# Redesigning a minibinder against a PaaI family thioesterase

The target is a PaaI family thioesterase from Enterobacteriaceae.

Target sequence: MFSEHPDGSVCADYTANHRHQGYTGLLHGGMTSTLLDAAMTHCLFMQGVQALTAELTVRFISPVCTGDKLMVCARLLGQRRGIYLLEAWLTKGQQQTVARATAKFIVPSQDIALAHR

Starting binder: SNSMEVYELKGKNYVLRAVLKPGVLELELEKDGETILTIKYFFRDKSVEVEVEDGVLRVRFFDKDGNLLMERVYSKEELN

Predicted starting complex, target first:
């Protein structure tokens, strides 16, 4: 469940579970990337934007173990001509960043929508 | 290995390409010669294995101790 902050960012809590790895969609490369992408997607949804990820960059910084208490956050960095730039970060505890992402989202075309199926 | 490795899985309409470099895994989805989706994973304290076999491209991330952290499997049927 995502909460909204005054600066437009969104955050959600999650307990790490690696069992969801390797099963769906081209963009779902494990728990970490899935959480980061979902946070950015939700951030845009809360701003009335329905767009899909066209570029995703993930940096794995520190290990995550099953049972770790995590928080994923995302915010919109900017937009132009139907391209939305977002960032997301995943923390363990209050201050340890374990992964970060940036992404470009675009208004869906038939091809990109199929890639997300 | 420290060399660049390229793996490819072709479906009827799409090509999935995995490019493995030191510290980086890049996944590219292509249609009609154009890349329509790019995903880059940057990693430091992990090892990554990629294989293509029997219509499946498989990616595995391992920690320093050899424990499997993540596995992603892409099938040719997803590219049709």

All structures and binding changes described here are computational predictions, not measurements.

## Step 1: L37F, K46L, E71N

These swaps bring a predicted loss of affinity. In the parent sequence, binder Leu37 nestles against target Leu26, Leu27, Ala54 and Ile112. Phenylalanine may crowd that spot, but the variant cannot be placed reliably.

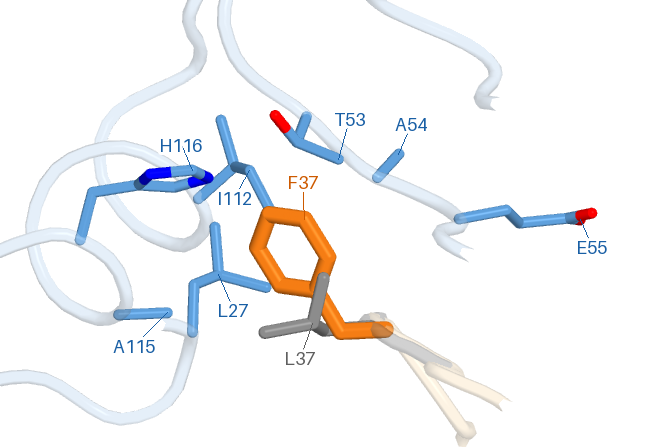
L37F overlaid on the parent pose near target Leu27, Ala54 and Ile112, with the old side chain gray, the new orange and the target blue. Throughout, dashed lines are the polar contacts of just the one model drawn; only those that persist from model to model count as bonds in the text.

## Step 2: K40Y, F42I, F61W

With these swaps in place, the binder is predicted to underperform the parent sequence. Binder Lys40 and Phe42, on strand 4, originally pair backbones with target Leu56, Val58 and Phe60, while binder Phe61 touches that phenylalanine. Without a dependable new structure, the cause stays open.

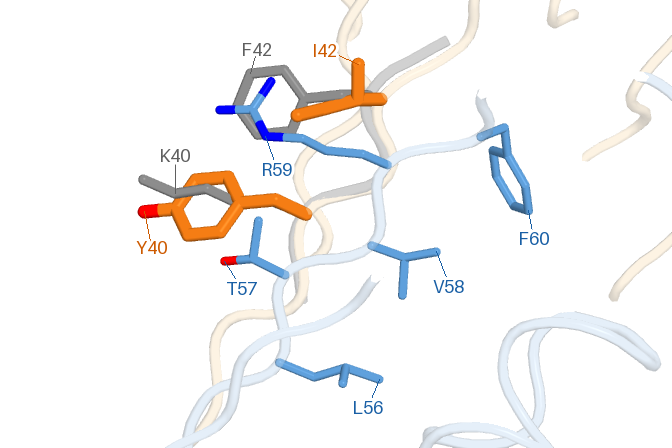
F42I and K40Y overlaid on the parent pose along target Leu56 to Phe60.

## Step 3: I36T, R72L, Y74F

For this set, the model expects binding to fall. Binder Arg72 hydrogen-bonds to the backbone of target Gly25 and His28, which leucine's side chain cannot do. That may contribute, though the variant's placement is uncertain.

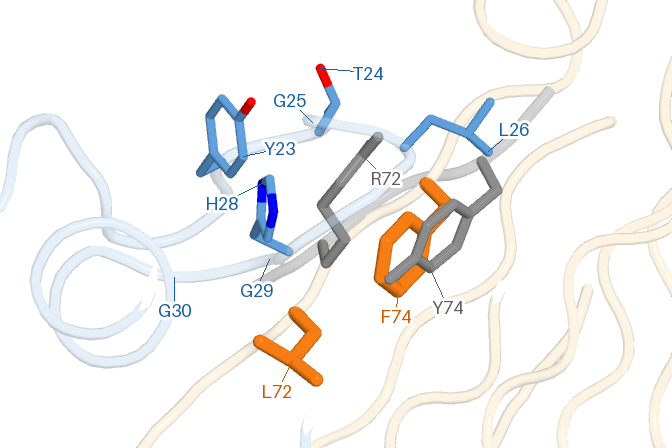
R72L and Y74F beside target Gly25, Leu26 and His28.

## Step 4: T38V, F42Q, L69Q

Relative to the parent sequence, these swaps make a poorer predicted binder. Glutamine removes the binder's Phe42 ring from target Thr57 and Arg59, possibly costing packing, but no trustworthy pose emerges.

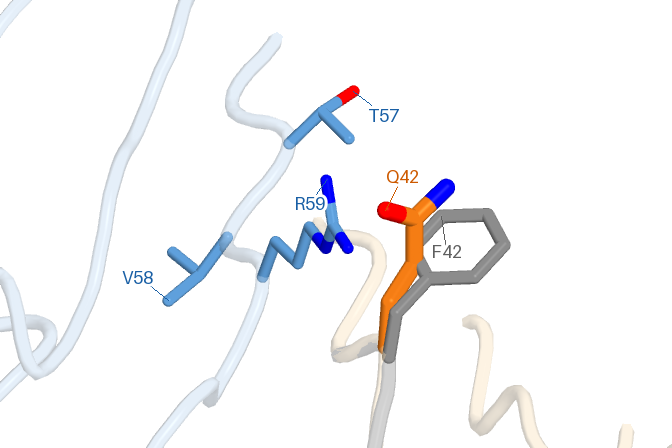
F42Q beside target Thr57, Val58 and Arg59.

## Step 5: K46Y, M70E, R72H

Placed in the parent sequence, these swaps shift predicted binding very favorably. On binder strand 7, Met70 merely rested against target Gly29 and Gly30, whereas Glu70 hydrogen-bonds to both backbone and side chain of target Thr32. A carboxylate plausibly suits this helix start, where backbone amides need partners.

Binder Tyr46 reaches target Pro63 and bonds to the Ser62 backbone, and binder His72 bonds to the backbone of target Gly30. The binder moves, giving up its Lys31 salt bridge to target Asp111. All three swaps carry forward and share the credit.

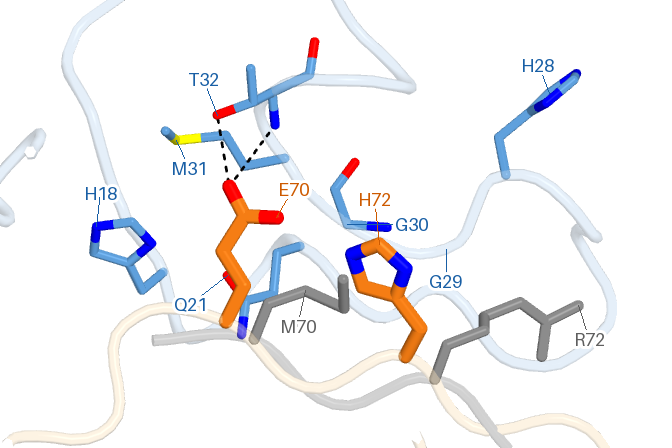
R72H and M70E near target Gly29, Gly30 and Thr32.

## Step 6: E70K, H72L, Y74F

This variant shows a large predicted affinity loss. Lysine reverses the charge facing target Thr32 and cannot accept hydrogen bonds, a likely problem, although the model settles on no clear arrangement.

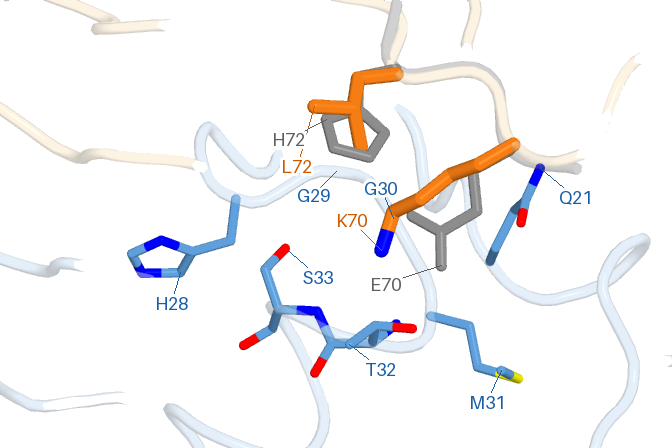
E70K and H72L overlaid on the parent pose near target Gly30 and Thr32.

## Step 7: K40E, D45T, L69F

Carrying these swaps, the modelled binder falls far behind the parent sequence. Binder Glu40 gains a salt bridge to target Arg59, but its backbone partners slide from target Leu56 and Val58 to Val58 and Phe60. The slipped register may cost more than the charge pair returns.

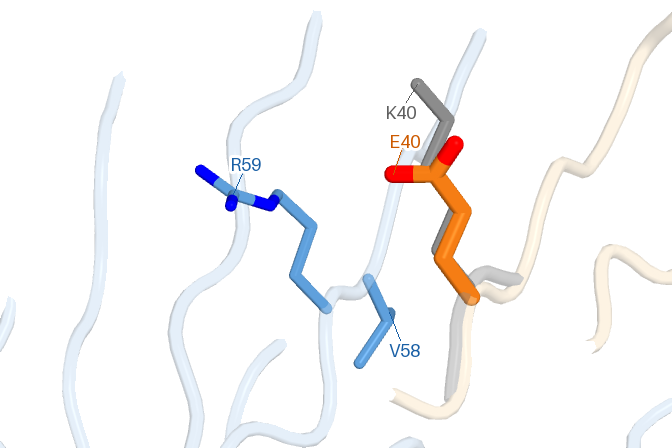
K40E near target Val58 and Arg59, with the old binder overlaid on the new pose.

## Step 8: I39M, Y41F, Y74E

Here the model expects binding to hold. Binder Met39 still meets target Leu27 and Leu56, and binder Phe41 keeps target Val58 and Phe60. Binder Glu74 only grazes target Leu27, but the shifted pose adds contacts near the target's C-terminus, perhaps compensating. The parent sequence stays.

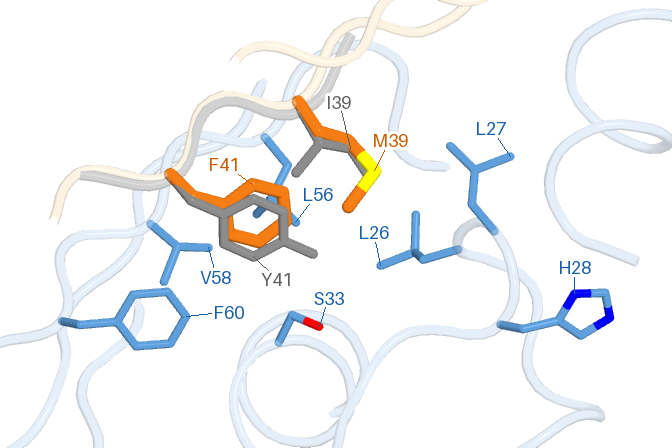
Y41F and I39M among target Leu27, Leu56, Val58 and Phe60.

## Step 9: Y14K, Y46I, E70M

Against the parent sequence, this is a far poorer predicted binder. Binder Met70 loses the bonds to target Thr32, and binder Ile46 lets go of target Phe60, Ser62 and Pro63. Either loss could matter.

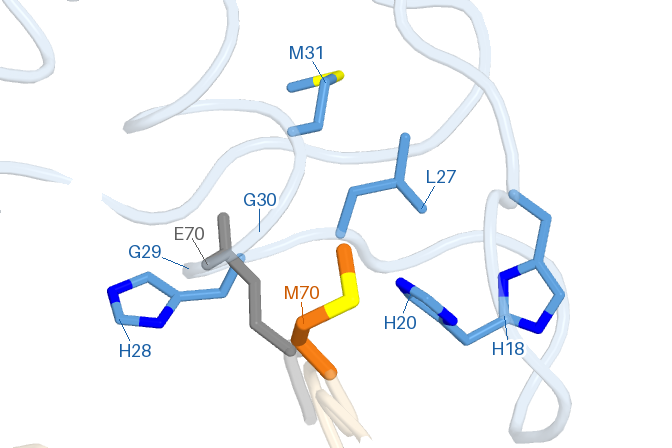
E70M near target Leu27, Gly29 and Gly30.

## Step 10: T35I, F43I, Y74F

These swaps shift predicted binding sharply for the worse. Binder Phe74 still touches target Leu27, and binder positions 35 and 43 make little or no contact before or after. The contacts do not explain the drop.

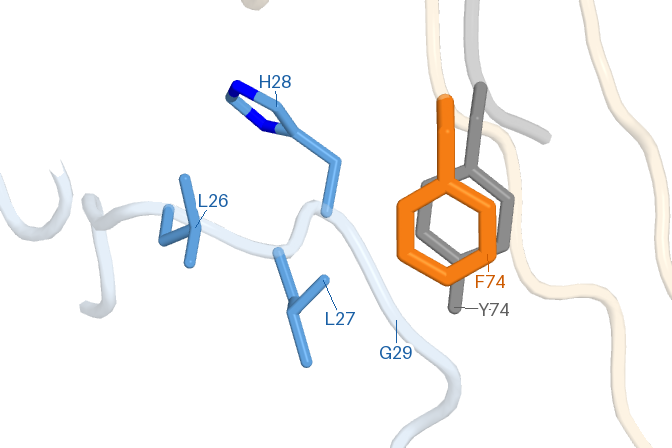
Y74F beside target Leu26 to Gly29.

## Step 11: E5R, Y46L, H72E

This variant yields a predicted affinity gain. Binder Leu46 retains only target Phe60, binder Glu72 stays against target Gly29 without the Gly30 bond, and binder Arg5 makes no lasting contact. The benefit may be indirect: binder Glu70 adds a bond to the backbone of target Met31, and the binder's Val73 backbone engages target His28. All three swaps enter the parent sequence.

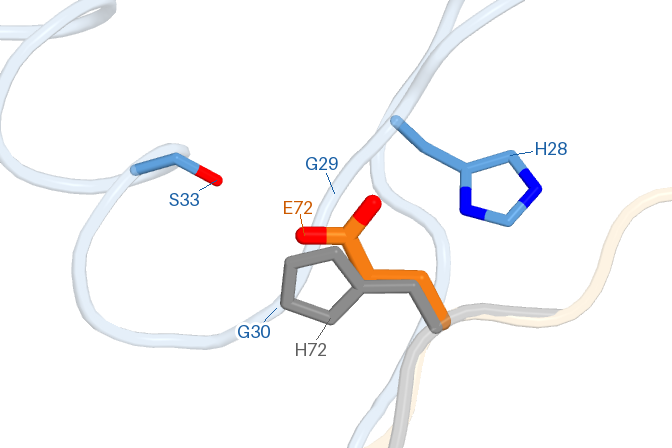
H72E near target His28, Gly29, Gly30 and Ser33.

## Step 12: Y14G, L46K, Y74F

With these in place, the binder is predicted to trail the parent sequence. Binder Gly14 and Lys46 release target Leu26 and Phe60, respectively. Binder Phe74 keeps its packing but lacks tyrosine's bond to the backbone of target Gly29. These losses may add up.

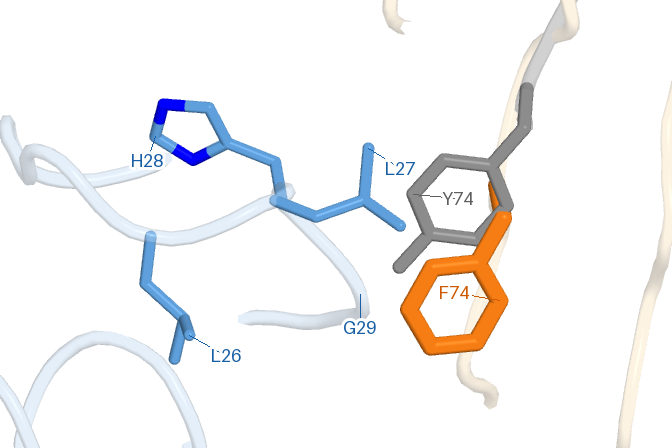
Y74F against target Leu27, His28 and Gly29.

## Step 13: Y14F, I39V, E70R

For these swaps, binding is expected to fall steeply. Arginine puts a long cation where binder Glu70 bonded to target Met31 and Thr32. That is the natural suspect, but the variant's geometry is too uncertain to tell.

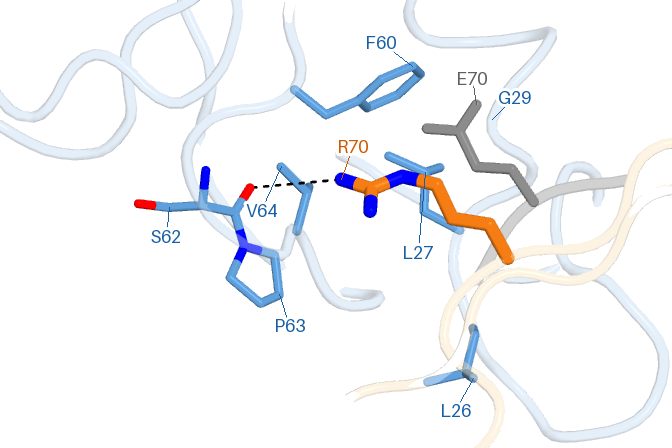
E70R with target Leu27, Gly29, Phe60 and Pro63.

## Step 14: Y14V, E72Q, Y74Q

Compared with the parent sequence, these make a weaker predicted binder. Binder Gln72 bonds to target Ser33, and binder Gln74 to the backbone of target Leu27. However, binder Leu37 and Ile39 leave that leucine and binder Tyr41 loses its bond to the serine, apparently a poor trade.

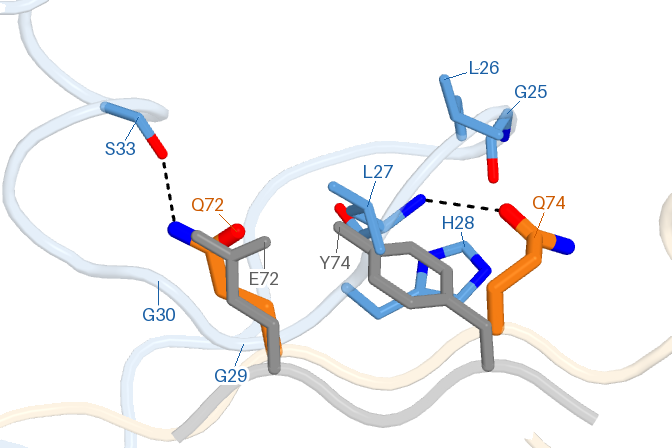
E72Q and Y74Q near target Leu26, Leu27 and Ser33.

## Step 15: Y41E, L46V, E71Q

Introduced into the parent sequence, these shift modelled binding unfavorably. Binder Glu41 preserves the bond to target Ser33 but no longer covers Val58, while binder Val46 falls short of target Phe60. Thinner hydrophobic packing may be responsible.

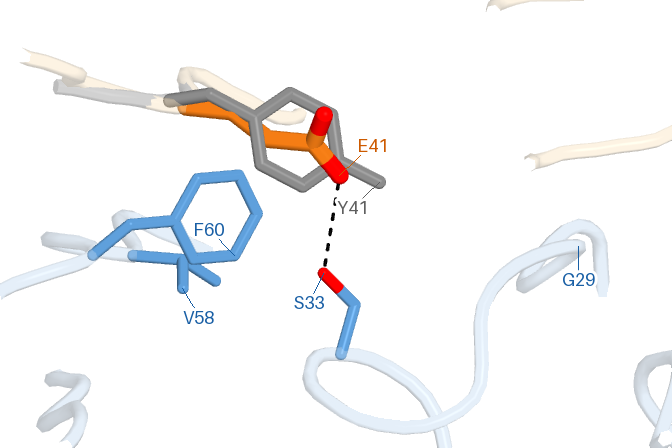
Y41E among target Ser33, Val58 and Phe60.

## Step 16: I36W, K40Y, E78L

This combination gives a large predicted affinity loss. Binder Tyr40 keeps the strand pairing and adds contact with target Glu55 and Thr57. Target His28, however, loses its bonds to binder Glu78 and Val73 and its contact with binder Tyr74, which may outweigh the addition.

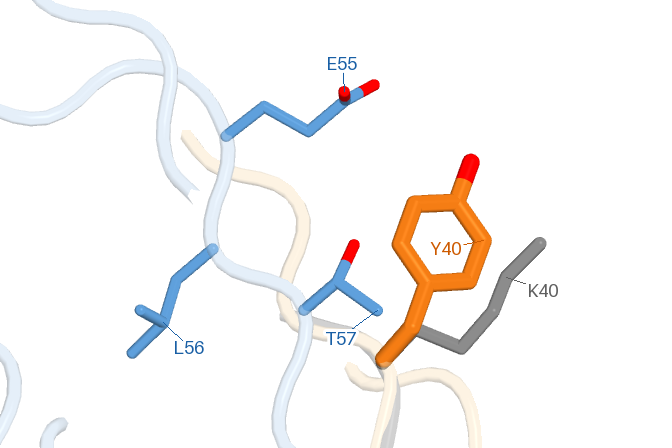
K40Y over target Glu55, Leu56 and Thr57.

## Step 17: Y14K, L46Y, E70F

With these swaps, the binder is predicted to lag far behind the parent sequence. Binder Tyr46 recovers its bond to target Ser62, but binder Phe70 cannot reproduce those to target Met31 and Thr32, probably the greater cost.

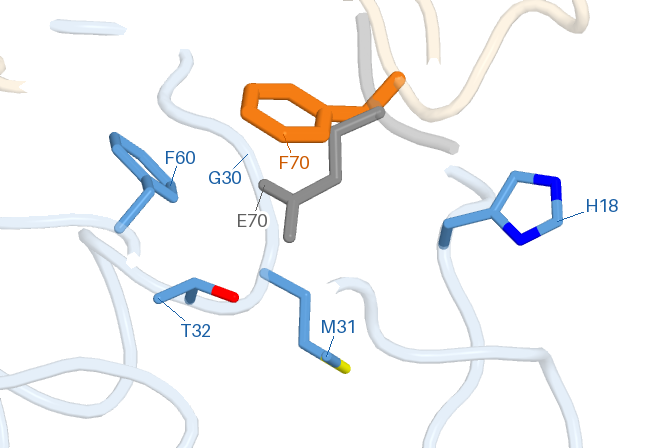
E70F near target Gly30, Met31, Thr32 and Phe60.

## The resulting design

The best design comes from step 11 and is predicted to bind far better than the start. Its net swaps are E5R, K46L, M70E and R72E.

Final sequence: SNSMRVYELKGKNYVLRAVLKPGVLELELEKDGETILTIKYFFRDLSVEVEVEDGVLRVRFFDKDGNLLEEEVYSKEELN

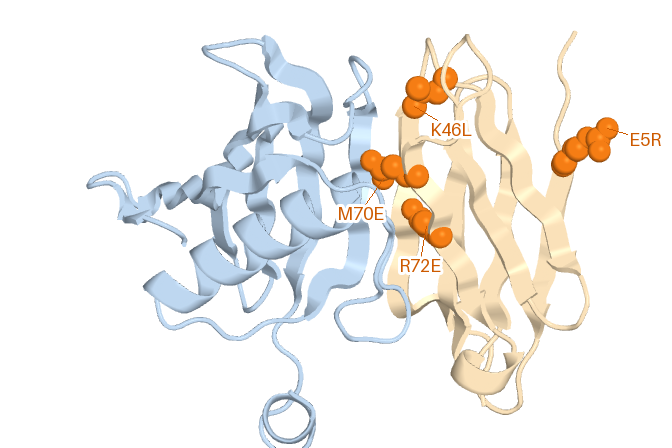
The final complex, with the target pale blue, the binder pale orange and changed side chains as orange spheres.

## What this target wants

The predictions favor a binder strand whose positions 38, 40 and 42 pair backbones with target Ala54 through Phe60. Around it they favor hydrophobic side chains: binder Leu37 and Ile39 on target Leu27, and binder Tyr41, Phe43, Leu46 and Phe61 around target Phe60.

The clearest polar preference is glutamate at binder position 70, facing target Met31 and Thr32. Every variant replacing it fares far worse, although none changes it alone. Binder Val73, Tyr74 and Glu78 add hydrogen bonds to the target's His28 and Gly29. Phenylalanine at binder position 74 appears only in losing variants, yet glutamate appears in a neutral one, so tyrosine may not be essential.

The predictions argue against cationic or hydrophobic residues at binder position 70, a slipped strand register, and new contacts that come at the expense of the grip on target Leu27, His28 or Phe60.